# Antibody replacements at a GspE N-terminal domain

The target is a type II secretion system protein GspE N-terminal domain-containing protein from unclassified Candidatus Melainabacteria.

Target sequence: MTTKKYLLGEILISLGVLTEVQLNLALKKQEEMDAQGKEHKPIGQILLEHGFISPNDLIEAIKIQTKQKEPI

Starting antibody Fv, with heavy (H:) and light (L:) chains each numbered sequentially: VH: QVQLQQSGAELAKPGASVNLSCKASGYNFTNHKTHWVKQRPGQGLEWIGYIHAKFDFTSYNQQFKDKATLTADKSSSTAYMQLSRLTYEDSSVYYCARLMGPNEEPSPENNVWGTGTTVTVSS VL: DVLMTQIPLSLPVSLGDQASISCRSSQNLLDIFGKSRLEWYLQKPGQSPKLLIYKVSNRASGVPDRFSGSGSGTDFTLKISRVEAEDLGVYYCFQGDLSNSTFGSGTKLEIK

Computed backbone of the complex, before any changes:
């Protein structure tokens, strides 16, 4: 049974505010931090810190993501 | 090849509603925003809002929140806008568009405008 | 709720003149990394708008190099170094915020 929950990166790319290259760079950074034993950062925070998205972009994407929650 | 085909002109009376359509072809309609824009005769462009069909998500200019309702049909790659409680100020050309995202490069696929639908509100 | 104001509303020129169109936003369009989502469109009579400039200063494909954009923050300028007949029409600045995109008031470039 496939989930209908979209990942934050997918939403941001579909909104046209993020490229796959930028997402992959951020994911690679996340993997490097995890491998170094650092505290895990959510991908959205890494995207903001690298200047790939704005706070408003993140808010809009989160609204979309939370609206796609499964029905109660 | 990439195009947005808009429905024909509408003549309506004050207080009525109209439904405008915008059929996309030549790109993946479901994965992208469709914007709507108003232009009164001899006037500037006013952004109405967008719908993202994949997410069934709409965002509206506050000035149009109680005037326009955006929907989409993924199976026909068609966006719709309903204008309600029409007044003479709603007489305009209405465009649908796929606008370039802030982090995209321009392409034939990501800056595409329909030819517009004229709505005339007259008694 | 970003208001985009253009000056002038009408700009009469002779062919070959330089033209300069100003756009001011009511809010700072710089993000924390110094980027602005400012675009310029041209709408020729009887046509849909066409993208000219994106990200303040980048020309869209096929746009002649006589068009240049500049500015930052709240103040932006479109310049045309030598106006040609095909450049006539109405110019709009546009800010592409996801939640509240806004077109400027428009500047009509026309022959004297």
């Amino acid at each position: 049974m496939t989930t209908k929950k979209y990942l934050l990166g997918e939403i941001l790319i579909s909104l046209g505010v993020l490229t796959e290259v930028q997402l992959n760079l951020a994911l690679k950074k996340q993997e490097e931090m995890d491998a170094q034993g650092k505290e895990h950062k959510p991908i959205g925070q890494i995207l903001l810190e690298h200047g790939f998205i704005s706070p408003n972009d993140l808010i809009e994407a989160i609204k979309i993501q939370t609206k796609q929650k499964e029905p109660i | 090849q990439v195009q947005l085909q808009q429905s024909g002109a509408e003549l309506a009376k004050p207080g009525a509603s109209v439904n405008l359509s915008c059929k996309a072809s030549g790109y993946n309609f479901t994965n992208h925003k469709t914007h709507w824009v108003k232009q009164r005769p001899g006037q500037g462009l006013e952004w109405i809002g967008y719908i993202h069909a994949k997410f069934d998500f709409t965002s509206y200019n506050q000035q149009f929140k109680d005037k326009a309702t955006l929907t989409a049909d993924k199976s026909s790659s068609t966006a719709y806008m309903q204008l309600s409680r029409l007044t003479y100020e709603d007489s305009s050309v209405y465009y649908c568009a796929r606008l370039m995202g802030p982090n995209e490069e321009p392409s034939p696929e990501n800056n595409v405008w329909g030819t517009g639908t004229t709505v005339t509100v007259s008694s | 709720d970003v208001l985009m104001t253009q000056i002038p509303l009408s700009l009469p020129v002779s062919l070959g003149d330089q033209a300069s169109i100003s756009c001011r936003s009511s809010q700072n369009l710089l993000d924390i990394f110094g980027k602005s989502r400012l675009e310029w469109y041209l709408q020729k009579p009887g046509q849909s708008p066409k993208l000219l400039i994106y990200k303040v200063s980048n020309r869209a494909s096929g746009v002649p190099d006589r068009f240049s954009g500049s500015g930052s923050g709240t103040d932006f300028t479109l310049k045309i170094s030598r106006v040609e007949a095909e450049d006539l029409g109405v110019y709009y600045c546009f800010q592409g915020d996801l939640s509240n995109s806004t077109f400027g008031s428009g500047t009509k470039l026309e022959i004297k």

All structures and effects on binding described here come from computation, not experiment.

1. What happens if we change H: asparagine 103 to tyrosine in CDR-H3 and L: arginine 37 to serine in CDR-L1? Result: The mutant ranks far worse than the starting design. H:Asn103 hydrogen-bonds to the target backbone at Gly16 and Val17, and L:Arg37 forms a salt bridge with target Asp57. Serine cannot supply that charge, and tyrosine may fit the loop poorly, but the mutant has no reliable pose to confirm either idea.

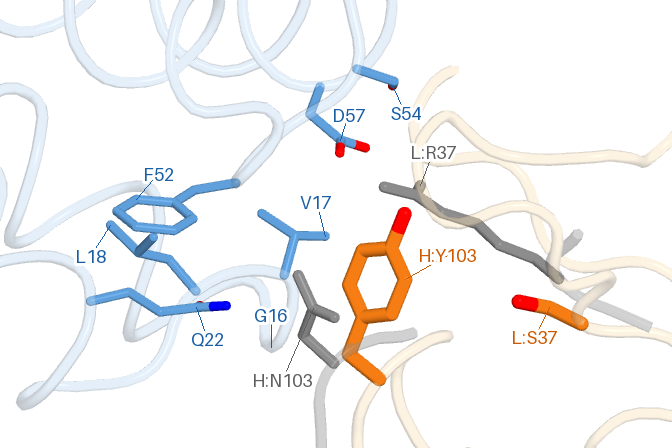
H: asparagine 103 to tyrosine and L: arginine 37 to serine near target Gly16, Val17 and Asp57, with old side chains gray, new ones orange and target residues blue. Throughout, dashed lines are the polar contacts of just the one model drawn; a bond that most other predictions lack is treated as absent in the text.

2. How about H: aspartate 56 to glutamate in CDR-H2 with L: aspartate 97 to glutamate in CDR-L3? Result: Predicted binding is reduced. H:Asp56 only grazes target Lys67, while L:Asp97 hydrogen-bonds to target Asn56. Both replacements keep the charge and add a methylene, so reach may matter, although the mutant's placement is uncertain.

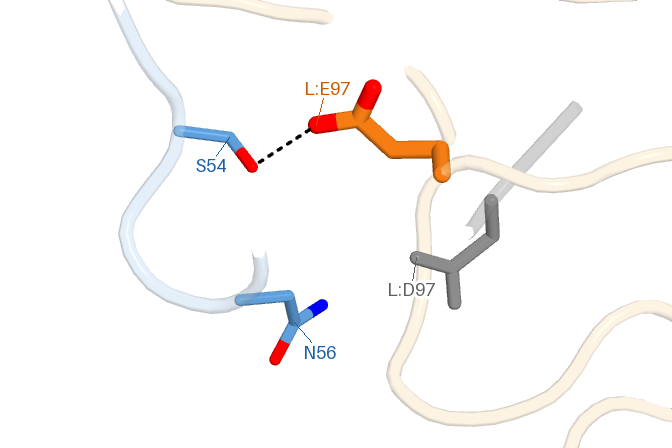
L: aspartate 97 to glutamate beside target Ser54 and Asn56.

3. Suppose we change H: glutamate 104 to leucine in CDR-H3 and L: arginine 37 to histidine? Result: This is a much poorer predicted binder. H:Glu104 lies against target Gly16, and the model cannot settle where the mutant sits. Histidine is shorter than arginine and mostly neutral, so it probably fails to replace the salt bridge to target Asp57.

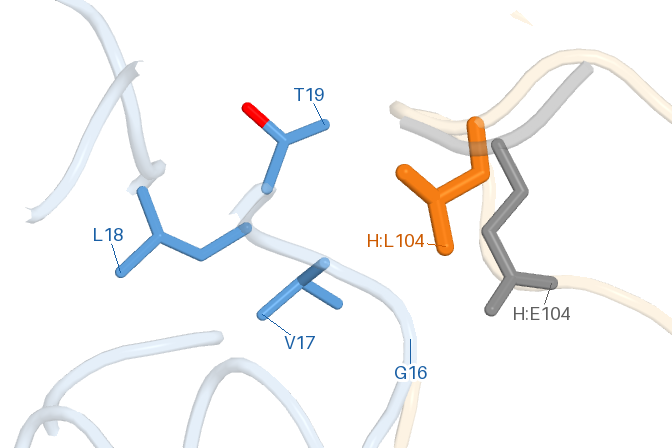
H: glutamate 104 to leucine near target Gly16, Val17, Leu18 and Thr19.

4. What follows from H: tyrosine 50 to serine in CDR-H2 and H: asparagine 103 to leucine? Result: The mutant ranks lower. H:Tyr50 hydrogen-bonds to target Glu60, which serine may be too short to reach. Leucine has no amide to offer the target backbone at Val17. With no dependable pose, either loss could be responsible.

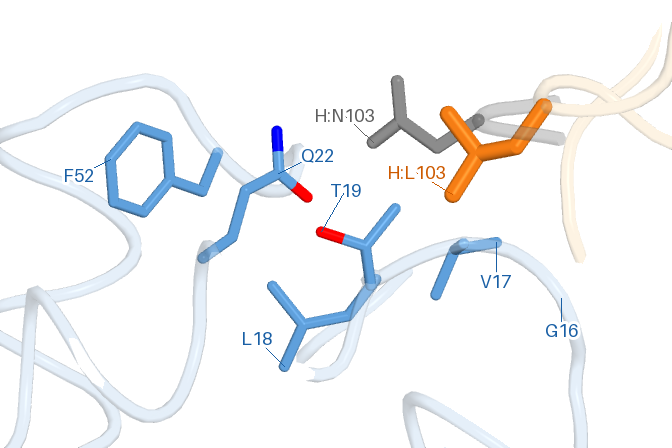
H: asparagine 103 to leucine near target Gly16, Val17 and Gln22.

5. What does H: asparagine 31 to aspartate in CDR-H1 do alongside L: arginine 37 to asparagine? Result: By the model, the mutant is far less likely to bind. H:Asn31 merely brushes target Ser14, so losing the positive partner of target Asp57 seems the likelier cause. The new contacts cannot be read with confidence.

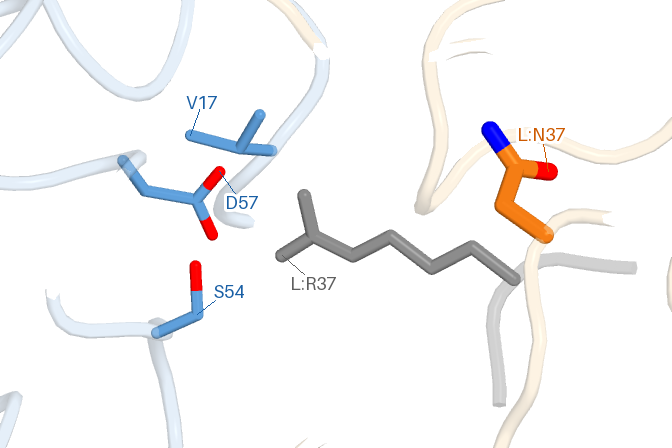
L: arginine 37 to asparagine near target Val17, Ser54 and Asp57.

6. What if we change H: phenylalanine 57 to tyrosine in CDR-H2 and L: phenylalanine 33 to glutamine in CDR-L1? Result: Predicted binding is improved, and both replacements enter the best design so far. H:Tyr57 keeps the ring's packing against target Glu60, Lys63 and Ile64 and adds a hydrogen bond to Glu60. L:Gln33 still touches target Gly51 but gives up the packing against target His50, while H:His52 gains a hydrogen bond to target Ser14. A ring with a polar tip plausibly suits this partly charged helix, though either replacement could carry the gain.

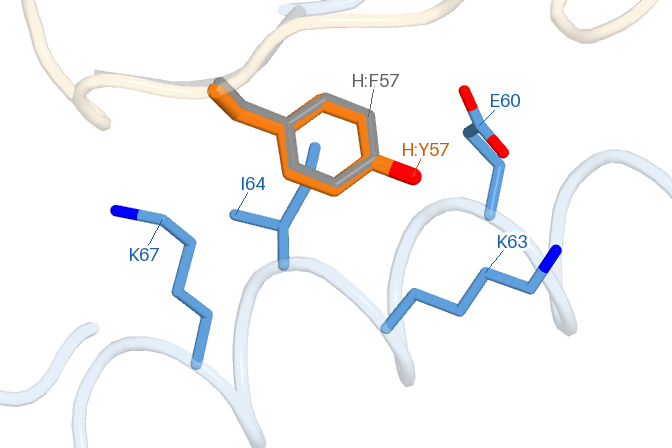
H: phenylalanine 57 to tyrosine beside target Glu60, Lys63, Ile64 and Lys67.

7. How does the new design respond to H: aspartate 56 to tyrosine and H: tyrosine 57 to proline? Result: It ranks much lower, and no trustworthy pose emerges. In the best design so far, the H:Asp56 backbone hydrogen-bonds to target Lys67, and H:Tyr57 covers the same helix. Proline removes the aromatic ring and hydroxyl and may also distort CDR-H2.

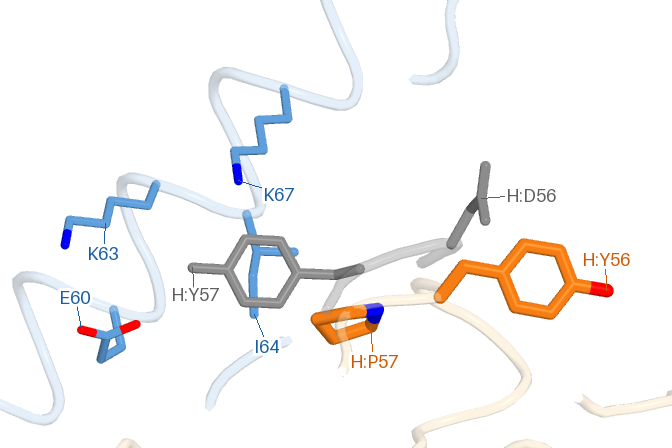
H: aspartate 56 to tyrosine and H: tyrosine 57 to proline near target Glu60, Lys63, Ile64 and Lys67.

8. What about H: tyrosine 50 to aspartate with L: leucine 98 to phenylalanine in CDR-L3? Result: The mutant is a poorer predicted binder. L:Leu98 nestles among target Leu15, Val17, Asp57 and Glu60, whereas phenylalanine rests against target Asn56 instead. H:Asp50 makes no lasting contact, and the hydrogen bonds from H:Tyr50 and H:Tyr57 to Glu60 disappear, although H:Lys33 gains a salt bridge to it. The larger ring may not fit the leucine's site, shifting the interface.

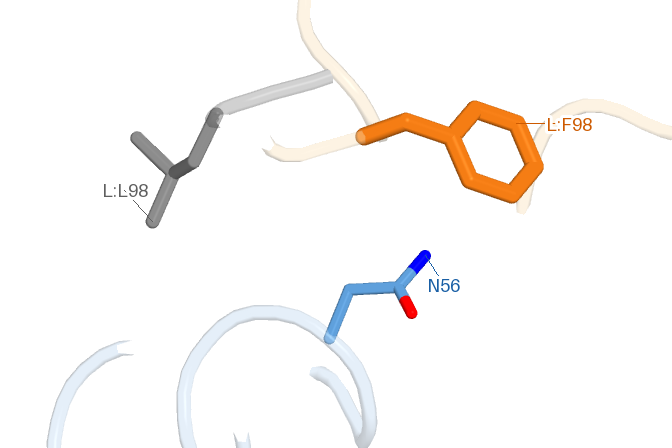
L: leucine 98 to phenylalanine beside target Asn56, with the old binder laid onto the new pose.

9. Where do H: tyrosine 50 to glycine and H: proline 102 to isoleucine in CDR-H3 leave us? Result: Predicted binding is essentially unchanged, and neither is kept. Glycine gives up the hydrogen bond to target Glu60. H:Ile102 touches target Val17 as proline did, and adds a backbone hydrogen bond with target Gly16, plausibly because it has the backbone NH that proline lacks. Gains and losses may cancel, or H:Tyr50 may simply be dispensable.

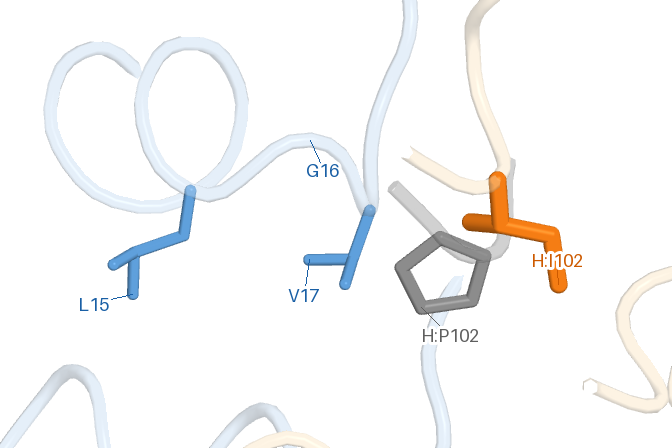
H: proline 102 to isoleucine beside target Leu15, Gly16 and Val17.

10. What comes of H: lysine 54 to serine in CDR-H2 with H: tyrosine 57 to glutamine? Result: Predicted binding is greatly reduced. Lysine lies against target Tyr6, which the short serine scarcely reaches. H:Gln57 retains packing only with target Ile64, and the hydrogen bonds to target Glu60 from H:Tyr57, H:Tyr50 and H:Ser59 all vanish. New contacts from L:Ile32 to target Phe52 and Ser54 apparently do not compensate.

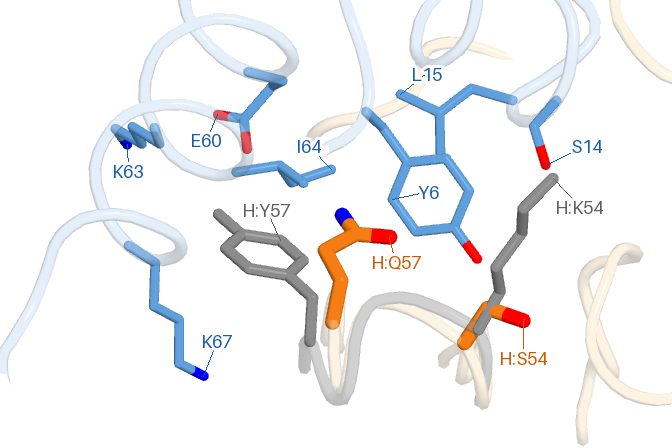
H: lysine 54 to serine and H: tyrosine 57 to glutamine near target Tyr6, Glu60, Lys63 and Ile64.

11. What is the effect of H: histidine 52 to phenylalanine, alone, in CDR-H2? Result: The mutant ranks higher and becomes the best design so far. Histidine hydrogen-bonds to target Ser14, whereas phenylalanine packs against both Ser14 and Leu15. H:Lys54 picks up a hydrogen bond to Ser14, and H:Lys33 loses its bond to the Leu15 backbone. The gain belongs to this replacement, and suggests that this end of the target helix prefers a nonpolar ring.

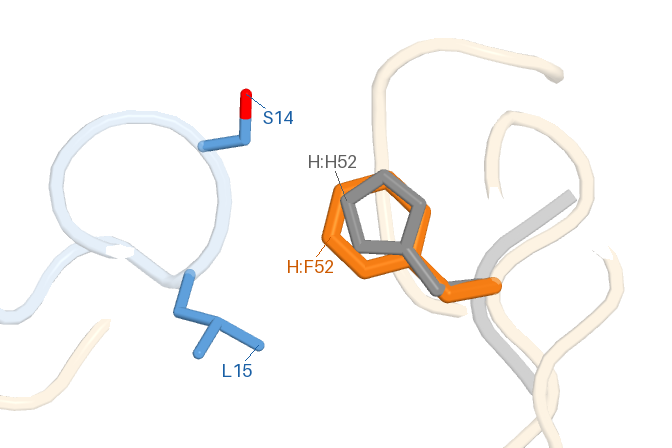
H: histidine 52 to phenylalanine beside target Ser14 and Leu15.

12. What if we now change H: lysine 54 to arginine and L: arginine 37 to leucine? Result: The mutant ranks far worse, and its position on the target is unresolved. Arginine keeps the charge of H:Lys54, but its broad tip may not fit between target Tyr6 and Ser14. Leucine cannot form a salt bridge with target Asp57, which might alone explain the drop.

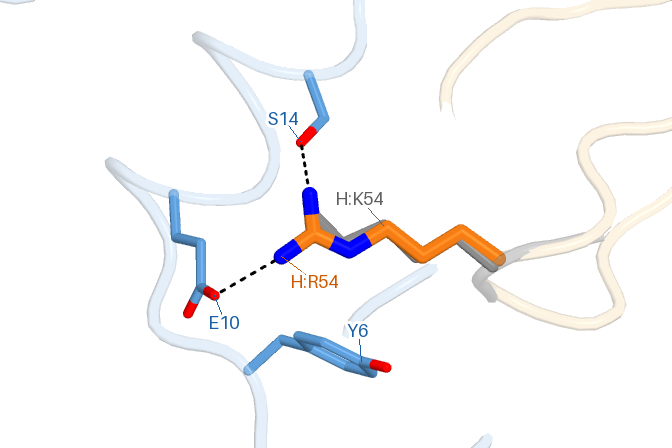
H: lysine 54 to arginine near target Tyr6, Glu10 and Ser14.

13. How does L: arginine 37 to histidine fare with L: serine 99 to lysine in CDR-L3? Result: The model finds it much less likely to bind. L:His37 has no persistent target contact, so the bridge to target Asp57 is gone. Where serine just skims target Glu60, L:Lys99 puts a positive charge near target Lys63. Lost attraction and added repulsion probably both count.

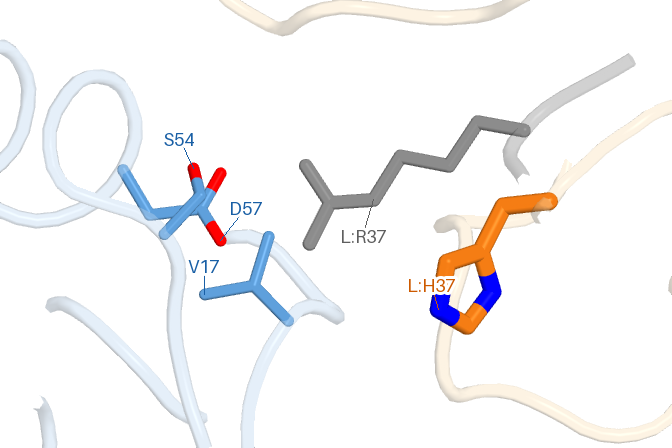
L: arginine 37 to histidine near target Val17, Ser54 and Asp57.

14. What does H: tyrosine 57 to methionine do by itself? Result: Predicted binding is reduced. Tyrosine spans target Glu60, Lys63, Ile64 and Lys67, but methionine touches only Ile64 and loses the hydrogen bond to Glu60. H:Tyr50 and H:Ser59 lose theirs to Glu60 too. As with glutamine, a flexible chain seems a poor substitute for a broad ring that may also steady its neighbours.

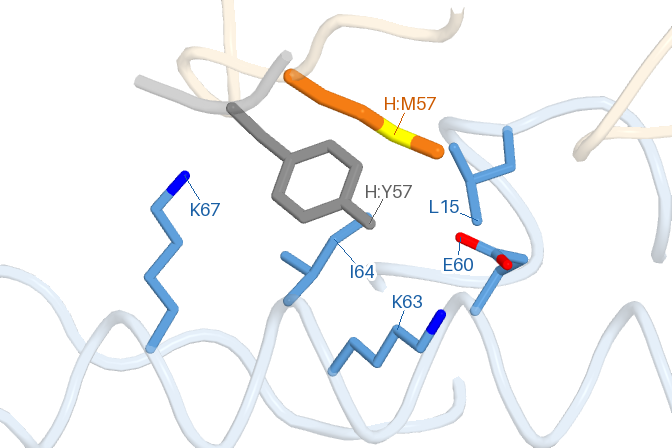
H: tyrosine 57 to methionine near target Glu60, Lys63, Ile64 and Lys67.

15. And what of L: isoleucine 32 to proline in CDR-L1 with L: glycine 96 to arginine in CDR-L3? Result: The mutant ranks better, and both replacements join the best design so far. Proline rests on target Gly51 as isoleucine did, and L: position 96 has no stable target contact before or after. Hydrogen bonds from H:Asn103 to target Gln22 and from L:Gln33 to the target His50 backbone are lost. The contacts do not explain the gain, though altered loop stiffness is one possibility.

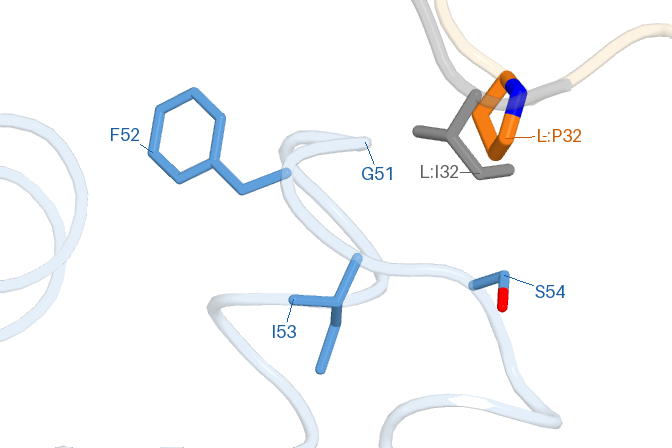
L: isoleucine 32 to proline near target Gly51, Phe52, Ile53 and Ser54.

16. What happens with H: lysine 54 to arginine and H: phenylalanine 55 to isoleucine, both in CDR-H2? Result: The mutant is a far poorer predicted binder. H:Phe55 sits among target Tyr6, Ile11, Ser14 and Ile64, a largely nonpolar patch that the smaller, branched isoleucine may fill badly. Arginine could also disturb the contacts of H:Lys54 with Tyr6 and Ser14. The pose is too uncertain to tell.

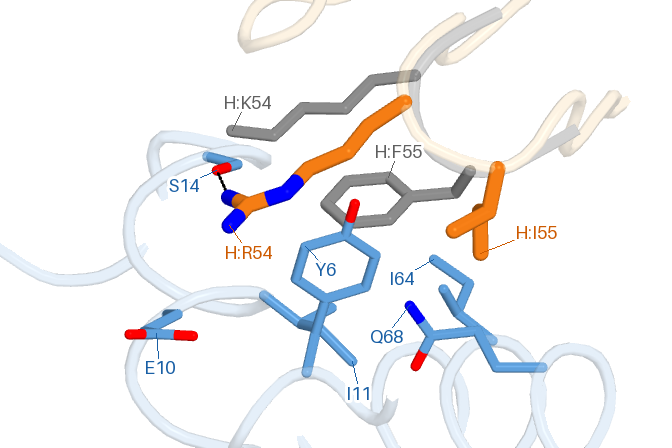
H: lysine 54 to arginine and H: phenylalanine 55 to isoleucine near target Tyr6, Ile11, Ser14 and Ile64.

17. How about H: glutamate 105 to proline in CDR-H3? Result: The mutant ranks about the same and is not kept. Neither residue engages the target consistently, so this position appears to tolerate losing its charge and gaining a rigid ring.

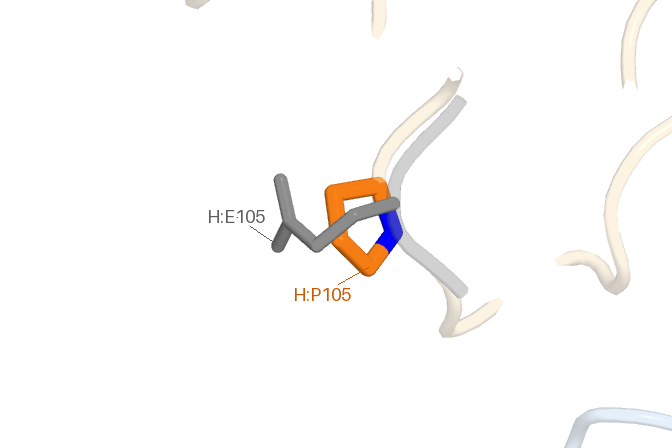
H: glutamate 105 to proline, with no target residue close enough to draw.

18. What does H: methionine 100 to arginine in CDR-H3 bring? Result: Predicted binding is about unchanged, and methionine stays. Neither side chain holds a contact with the target, so the added charge presumably finds no partner there.

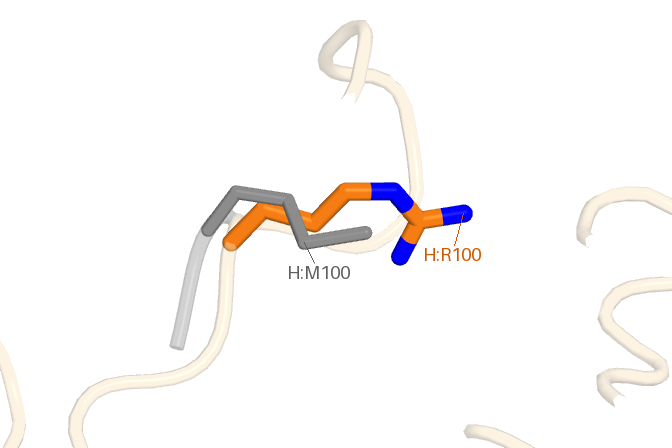
H: methionine 100 to arginine, with no target residue close enough to draw.

The best design overall is mutant 15, which carries H:Phe52, H:Tyr57, L:Pro32, L:Gln33 and L:Arg96. It ranks far better than the start, and its predicted interface is moderately confident.

Final sequence: VH: QVQLQQSGAELAKPGASVNLSCKASGYNFTNHKTHWVKQRPGQGLEWIGYIFAKFDYTSYNQQFKDKATLTADKSSSTAYMQLSRLTYEDSSVYYCARLMGPNEEPSPENNVWGTGTTVTVSS VL: DVLMTQIPLSLPVSLGDQASISCRSSQNLLDPQGKSRLEWYLQKPGQSPKLLIYKVSNRASGVPDRFSGSGSGTDFTLKISRVEAEDLGVYYCFQRDLSNSTFGSGTKLEIK

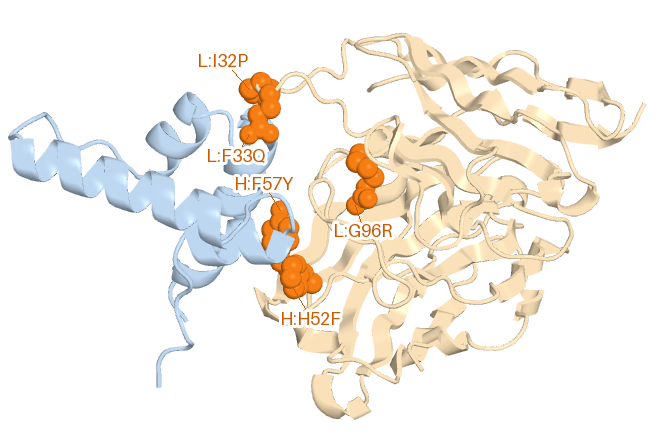
The whole final complex, with the target pale blue, the binder pale orange and the side chains that differ from the start as orange spheres.

What does this target want from a binder? The predictions favor aromatic rings in CDR-H2: H:Phe52 against target Ser14 and Leu15, and H:Tyr57 along the helix from target Glu60 to Lys67, with a hydrogen bond to Glu60. Single replacements support both choices. They also favor keeping H:Phe55 in the patch around target Ile11 and Ile64, and H:Lys54 beside target Tyr6 and Ser14, although these were changed only in pairs.

On the light chain, the predictions favor L:Arg37 opposite target Asp57. Every mutant without it ranks far worse, though each has a second replacement. Paired changes also point to keeping the compact, nonpolar L:Leu98 near target Leu15 and Val17, the short L:Asp97 at target Asn56, and the amide of H:Asn103 at the target's Gly16–Val17 loop. L:Pro32 and L:Gln33 lie against target Gly51, but their individual value is unknown.

The predictions argue against flexible chains or proline at H: position 57 and against removing the charge of L:Arg37. More tentatively, they disfavor a bulky ring at L: position 98 and a positive charge next to target Lys63.